# Fitting a helical minibinder to an Rrf2 family regulator

The starting design is a 73-residue minibinder with three helices. It lies against an Rrf2 family transcriptional regulator from Gemmatimonadota, whose sequence here may represent a single domain.

Target: MSRTAEHAVRALLYLAVNGPESVKASTIARELGAPANYMSKTLHALASAGILSSRRGPTGGFRLDVDPDRLTLADIIEVVDDPAPKDMCLVGNARCSDRTPCALHGRWKKVSNRVWEPLRSTTLADLLDGAGTTTT

Starting design: GKEEAEKLLRMKEEAIEKVDSMSDEELRKEFFKVAEEYKENPKYAVVYFWAMIQITYVLKKRRERKEKKNKNQ

A model of the two together, with the target as the first chain:
Amino acid sequence: MSRTAEHAVRALLYLAVNGPESVKASTIARELGAPANYMSKTLHALASAGILSSRRGPTGGFRLDVDPDRLTLADIIEVVDDPAPKDMCLVGNARCSDRTPCALHGRWKKVSNRVWEPLRSTTLADLLDGAGTTTT
Amino acid sequence: GKEEAEKLLRMKEEAIEKVDSMSDEELRKEFFKVAEEYKENPKYAVVYFWAMIQITYVLKKRRERKEKKNKNQ
């Protein structure tokens, strides 16, 4: 998971808690400690994908436009990241595969599955409910 | 190199094992601790965020398993 994906999920959590009113990108960036232009780029990508809606003007900003129960972390990552190839070897060995495994292949595959399975099955709502991430 | 890669892999394996071994109450306390450290240490944000996702995932799977067991009984 990249820094961009981390910022995207945090921004979406912030909007889920602080909605339904729109929030300016500068406010989100400040509250999350993220670079303002980077946050703006991320929020516009999410809006282009239909996850957020955006409005112009003095009362404008971004708000959540999907059901948090239906939005998985993998959905967010696909919008804001180029997903890393699932066949990437931990040691960068392009020849590492199930047919020609390096010594770490099986262990890395198990760890990699533990990274991806949570992303595919965890929704934005799960993060809101499971552990109280909504405190400001 | 191979030595650095194995060390990184072992660290991830140990973190997963730690989360899997904790009770629901311990996981909730750990989540709040990680969330607080996250606010204080933004340079490590990805590591802390990954930990929070893992905890959320484990708590969700345990809840689903309990609900499935109750439905089948």
């Amino acid at each position: 998971m990249s820094r961009t994906a981390e910022h995207a999920v945090r921004a979406l959590l912030y909007l889920a808690v602080n909605g339904p009113e729109s929030v300016k990108a500068s406010t989100i960036a400040r509250e999350l400690g993220a670079p303002a232009n980077y946050m703006s780029k991320t929020l516009h990508a999410l809006a282009s994908a239909g996850i957020l809606s955006s409005r112009r003007g003095p009362t404008g900003g971004f708000r959540l436009d999907v059901d948090p129960d239906r939005l998985t972390l993998a959905d967010i990552i696909e919008v804001v990241d180029d997903p890393a190839p699932k066949d990437m070897c931990l040691v960068g060995n392009a020849r590492c595969s199930d047919r020609t495994p390096c010594a770490l292949h099986g262990r890395w595959k198990k760890v990699s599955n533990r990274v991806w399975e949570p992303l595919r099955s965890t929704t934005l709502a799960d993060l809101l409910d499971g552990a109280g991430t909504t405190t400001t | 190199g191979k030595e650095e890669a194995e060390k990184l892999l072992r660290m991830k394996e140990e973190a997963i094992e730690k989360v899997d071994s904790m009770s629901d109450e311990e996981l909730r306390k750990e989540f709040f601790k990680v969330a607080e450290e996250y606010k204080e240490n933004p340079k490590y944000a990805v590591v802390y965020f990954w930990a929070m996702i893992q905890i959320t995932y484990v708590l969700k799977k345990r809840r689903e398993r309990k609900e499935k067991k109750n439905k089948n009984q």

Binder helix 1 runs along the target helix carrying L104, R107, W108, V111 and R114, and also meets the loop at L90. Helix 3 stretches from the target's N-terminal residues to its P118 and D126. Helix 2 contributes hydrogen bonds from Y38 to the target's E6 and R10.

Every structure and outcome described here is a computational prediction, not a measurement. Each variant is built from the best design so far and compared with it.

## Helix 3 and the flank of helix 1

What does T56I do in binder helix 3?

Result: The variant outperforms the starting design in silico, and T56I is carried forward. Threonine rests against the target's D126 and L127; isoleucine keeps those contacts and also reaches G130. A slightly larger, nonpolar side chain may cover this patch more fully, though the added contact is modest.

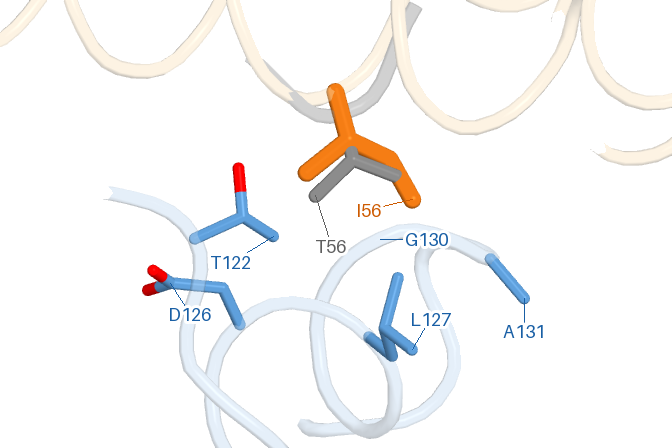
T56I beside the target's D126, L127 and G130, with the old side chain gray, the new one orange and target residues blue. Each close-up shows one of several predicted models, with close polar atoms joined by dashes; the description keeps to bonds found in a majority of the models.

How does I16P/Y57L fare, with replacements in helices 1 and 3?

Result: It ranks far lower, and no reliable binding arrangement emerges. I16 had leaned on the target's V111 and R114, while Y57 lay against R114, E117 and P118 and hydrogen-bonded to E117. Proline tends to disrupt helices, and leucine cannot make that hydrogen bond, so either could be responsible.

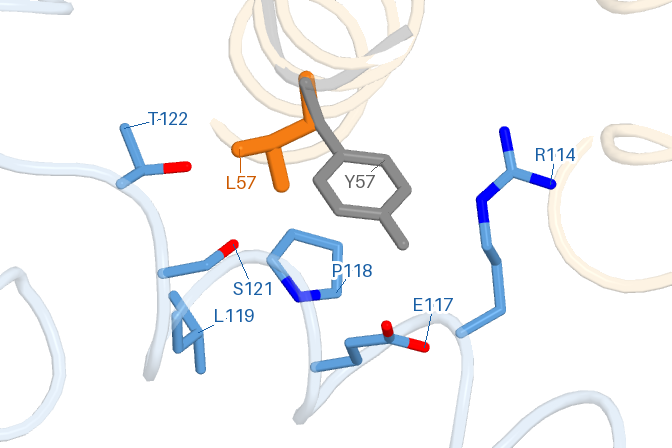
Y57L, laid onto the earlier design's pose, near the target's R114, E117 and P118.

What about I16R/P42A, in helix 1 and the loop before helix 3?

Result: This pair comes out far behind in the prediction, with its placement uncertain. Arginine would put a positive charge beside the target's R114, where isoleucine offered a nonpolar surface. P42, whose backbone hydrogen-bonded to the target's R3, may also help shape the loop. The two effects cannot be separated.

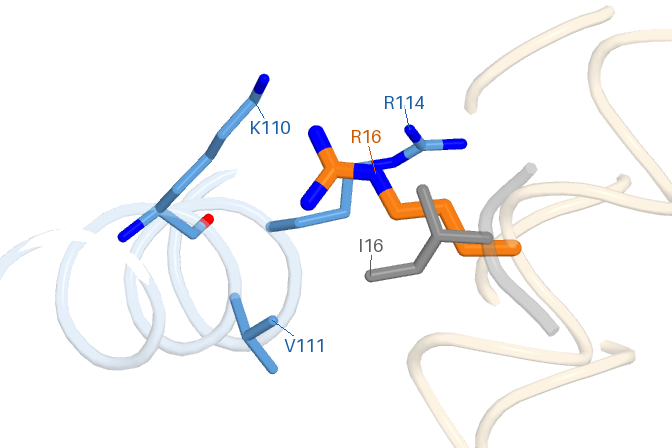
I16R, laid onto the earlier design's pose, near the target's K110, V111 and R114.

## Helix 1 around the target's R107

What happens when R10E reverses a charge on binder helix 1?

Result: The ranking is essentially unchanged, and R10 stays. Glutamate might be expected to attract the target's R107, but both side chains only graze it. Charge seems to matter little at such a marginal contact.

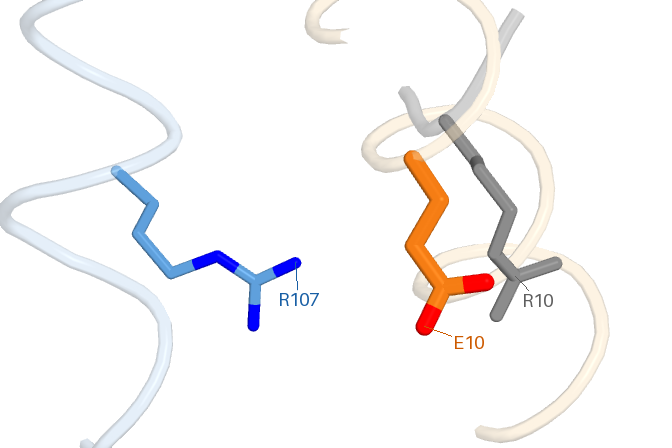
R10E next to the target's R107.

How does E13Q/V58Q compare, with a glutamine in each of helices 1 and 3?

Result: The variant underperforms in silico. Binder residue 13 still touches the target's V111, but its salt bridge to R107 becomes a neutral hydrogen bond. The binder's E6 also loses its bridge to R107, and Q54 its hydrogen bond to R114. Since residue 58 only brushes R114 in either form, weaker charge pairing is a plausible, though unisolated, cause.

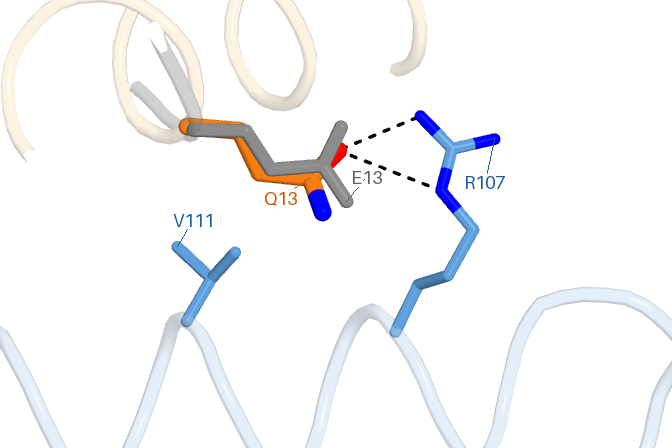
E13Q with the target's R107 and V111.

What does L9I change in helix 1?

Result: The two designs rank about level, so leucine remains. It nestles among the target's L90, L104, W108, V111 and the stem of R107. Isoleucine loses V111 but holds the rest, while the binder's L8 moves against L90. This largely hydrophobic pocket appears to accept either shape.

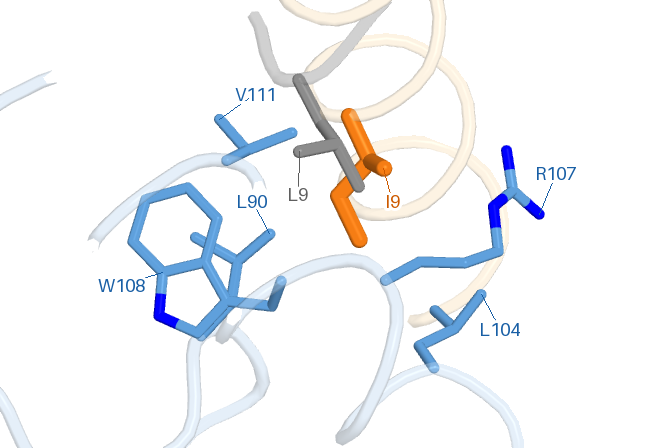
L9I among the target's L90, L104, R107, W108 and V111.

And L8Y/F31M, in helices 1 and 2?

Result: The prediction shows no real difference, and neither replacement is kept. Tyrosine settles against the target's L90 and W108, where leucine had only skimmed L90. Methionine gives up most of the phenylalanine's contact with G130 and A131. A gain and a loss may cancel, or both may be unimportant.

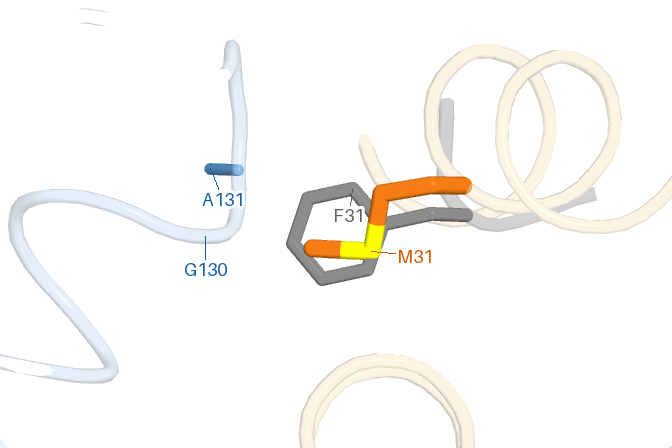
F31M near the target's G130 and A131.

## Around the rim of the interface

What is the effect of A15T in helix 1?

Result: It ranks higher and joins the best design so far. Neither alanine nor threonine touches the target consistently, and the neighboring I16 actually loses contact with the target's V111. The contacts do not explain this gain.

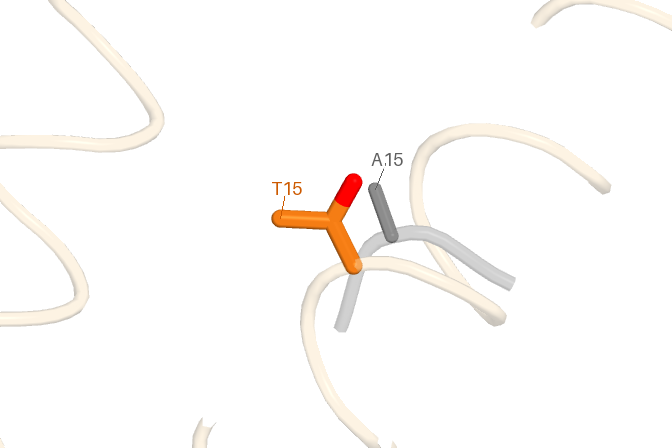
A15T, with no target residue close enough to be drawn.

How does I16Q/A45K perform, in helices 1 and 3?

Result: The variant underperforms by a wide margin in silico and has no dependable position on the target. Glutamine makes the contact with the target's R114 more polar. Lysine adds bulk and positive charge where alanine sat just within reach of the target's R3 and E6. I16 is a recurring suspect, but it has never been replaced alone.

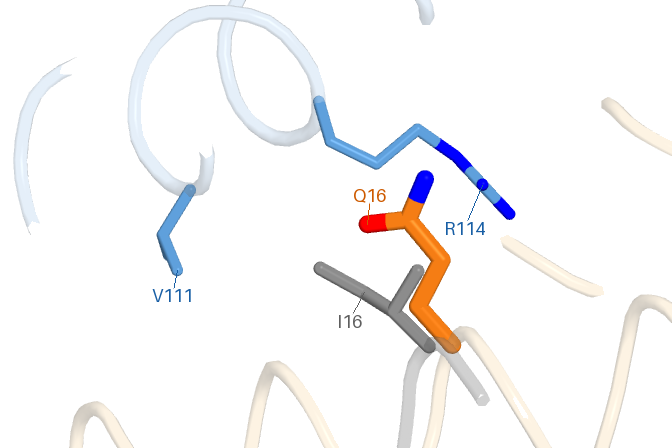
I16Q, laid onto the earlier design's pose, near the target's V111 and R114.

What follows from E37K/V46G, in helices 2 and 3?

Result: The pair comes out ahead in the prediction, and both replacements are carried forward. Residue 37 makes no lasting target contact either way. Valine had pressed on the target's R3, whereas glycine only lightly meets its M1 and E6.

Along binder helix 3, F49 gains contact with the target's R10, W50 hydrogen-bonds to the V115 backbone, and Q54 meets P118. Meanwhile, the binder's L9, K12 and E13 slip off V111. Removing the valine side chain may let helix 3 settle differently, but E37K could also contribute.

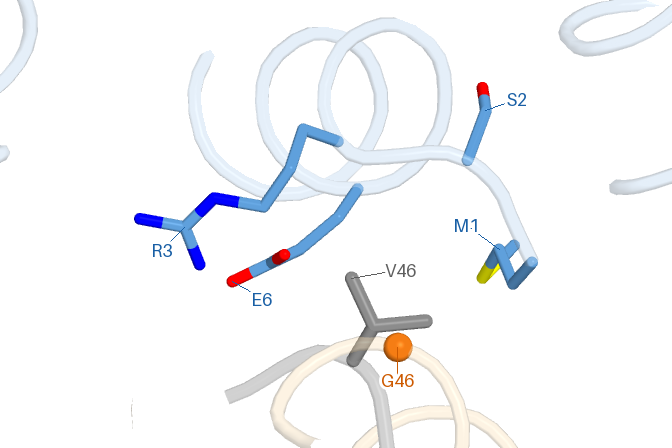
V46G beside the target's M1, S2, R3 and E6.

## The central faces of helices 1 and 3

What does L9M/Y57T do to these two helices?

Result: It ranks much lower, with no trustworthy model of the complex. Methionine is a more flexible occupant of the pocket around the target's L90, L104 and W108. Threonine is probably too short to cover E117 and P118 as tyrosine did. Both variants lacking Y57 fare badly, although each carries another replacement.

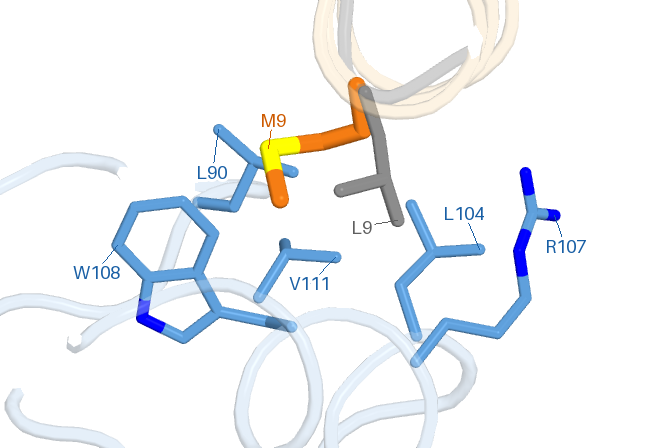
L9M, laid onto the earlier design's pose, among the target's L90, L104, R107, W108 and V111.

How does R10M/E13D work out in helix 1?

Result: This variant falls far behind in the prediction. The loss is not obvious locally: methionine lies against the target's R107, and aspartate forms salt bridges with R107 and K110. However, the binder's E6 loses its R107 bridge, Q54 leaves P118, and I56 leaves D126. The shorter acid may pull the binder out of register, though methionine could share the blame.

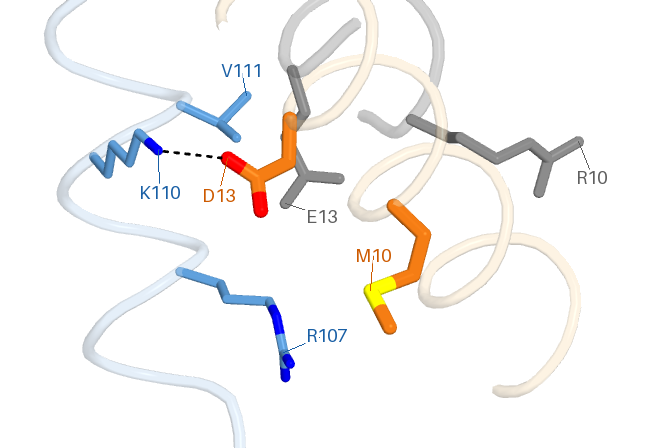
E13D and R10M near the target's R107, K110 and V111.

What happens with I53Y in helix 3?

Result: On its own, this replacement ranks far lower and leaves the binder's placement unresolved. Isoleucine fits among the target's M1, L73 and L119. Tyrosine's large ring and polar hydroxyl probably cannot be accommodated in that hydrophobic recess.

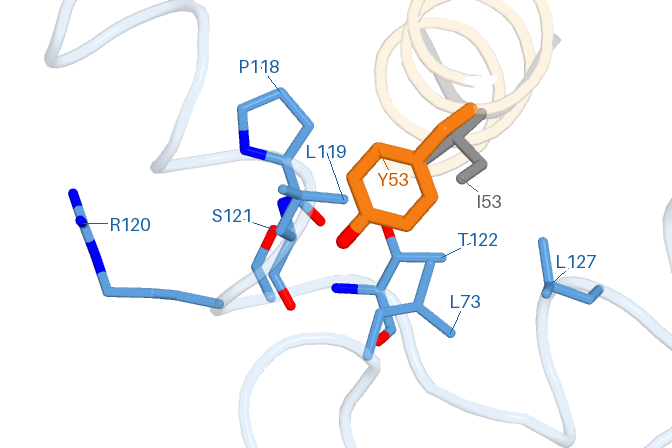
I53Y, laid onto the earlier design's pose, near the target's L73, P118, L119 and T122.

What about K12Y/Q54K, in helices 1 and 3?

Result: The variant outperforms the best design so far in silico, and both replacements stay. K12 had only fleeting contact with the target's L90 and V115. Tyrosine covers V111 and V115 and hydrogen-bonds to the M1 backbone, using both its ring and its polar tip.

At position 54, lysine gives up glutamine's hydrogen bond to the target's R114 and most of its P118 contact. Elsewhere, the binder's L9 and E13 regain V111, and Y57 hydrogen-bonds to E117. Y12 looks the likelier contributor, but the pair is only tested together.

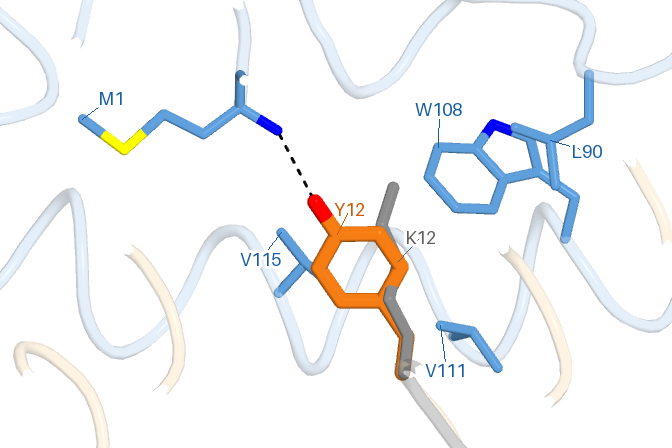
K12Y with the target's M1, V111 and V115.

## Near the target's D126 and tail

How does K60H fare in helix 3?

Result: It underperforms heavily in silico, yielding no convincing bound arrangement. Lysine lies along the target's D126, forms a salt bridge with it, and hydrogen-bonds to the S121 backbone. Histidine is shorter and usually uncharged, so it probably cannot do both jobs.

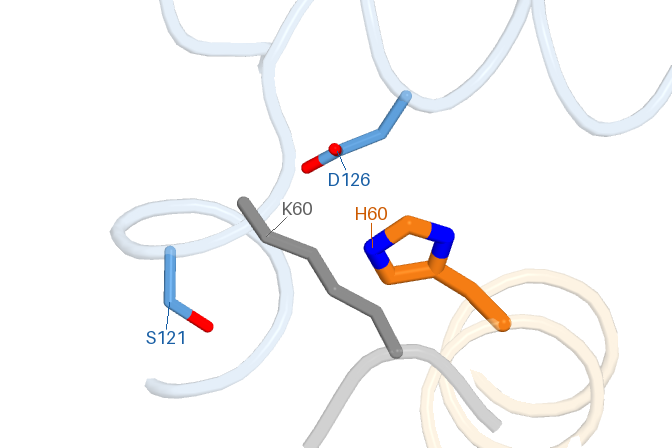
K60H, laid beside the target's S121 and D126.

What does G1S/I56T do, at the binder's N-terminus and in helix 3?

Result: It ranks about the same and is not adopted. Serine loses glycine's faint contact with the target's L90 and V91. The restored threonine keeps D126 and L127 but drops G130. Isoleucine's earlier advantage may therefore depend on the surrounding design, unless G1S offsets its loss.

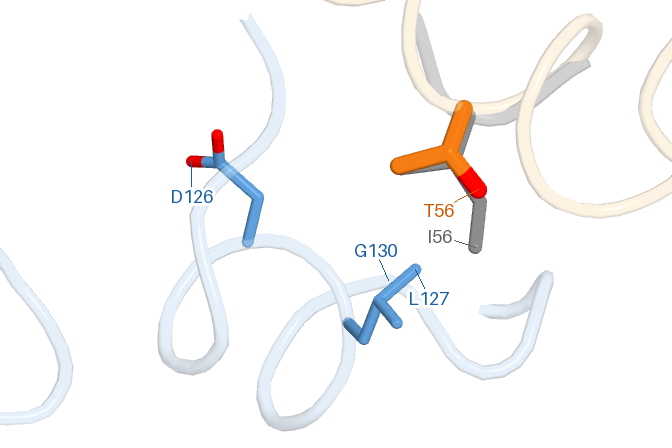
I56T beside the target's D126, L127 and G130.

How does R28Y/L59I compare, in helices 2 and 3?

Result: The pair comes out well behind in the prediction, by a large margin and without a reliable placement. R28 had rested against the target's T134, which L59 scarcely reached. A rigid ring or a β-branched side chain might disturb local packing, but these sparse contacts do not explain so large a drop.

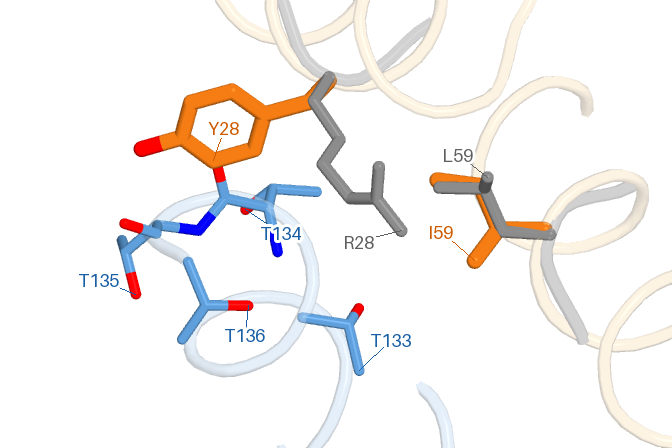
R28Y and L59I, laid onto the earlier design's pose, near the target's T133, T134, T135 and T136.

## The whole interface

The best design overall carries K12Y/A15T/E37K/V46G/Q54K/T56I. It ranks far higher than the starting design, and its interface is predicted with confidence.

Final design: GKEEAEKLLRMYEETIEKVDSMSDEELRKEFFKVAEKYKENPKYAGVYFWAMIKIIYVLKKRRERKEKKNKNQ

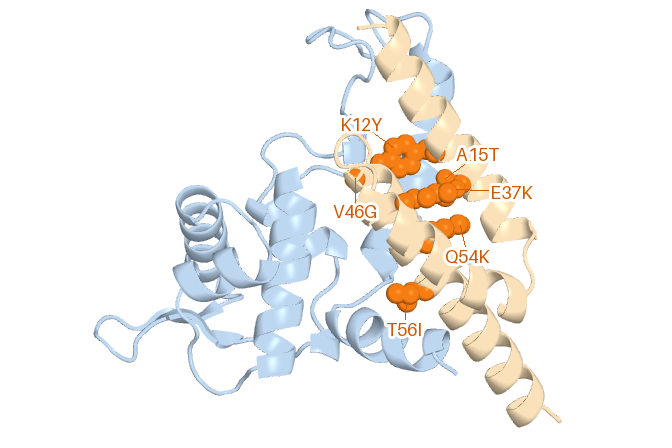
The final complex, with the target pale blue, the binder pale orange and side chains that differ from the start as orange spheres.

## What this target wants from a binder

The predictions favor a hydrophobic center with well-placed polar contacts around it. On helix 1, that means leucine or isoleucine at position 9 for the pocket around the target's L104 and W108, and glutamates at 6 and 13 to pair with R107. Tyrosine at 12, covering the target's V111 and V115, is favored in combination with K54.

On helix 3, the modelled interface rests on aromatic F49 and W50 around the target's M1, a compact hydrophobic residue at 53 against L73 and L119, and Y57 over E117 and P118. Position 60 favors a long, positive side chain that reaches both D126 and the S121 backbone. Position 56 takes isoleucine, with threonine sometimes comparable, and glycine at 46 is favored together with K37. Helix 2 adds Y38's hydrogen bonds to the target's E6 and R10, plus contacts from R28, F31 and F32 with the tail around T134.

The clearest replacements to avoid are tyrosine at 53 and histidine at 60, each predicted to be very costly alone. Evidence from paired replacements also argues against neutralizing or shortening E13, or giving up I16 or Y57. Added contacts do not guarantee a better prediction, so judge each replacement by what happens across the whole interface.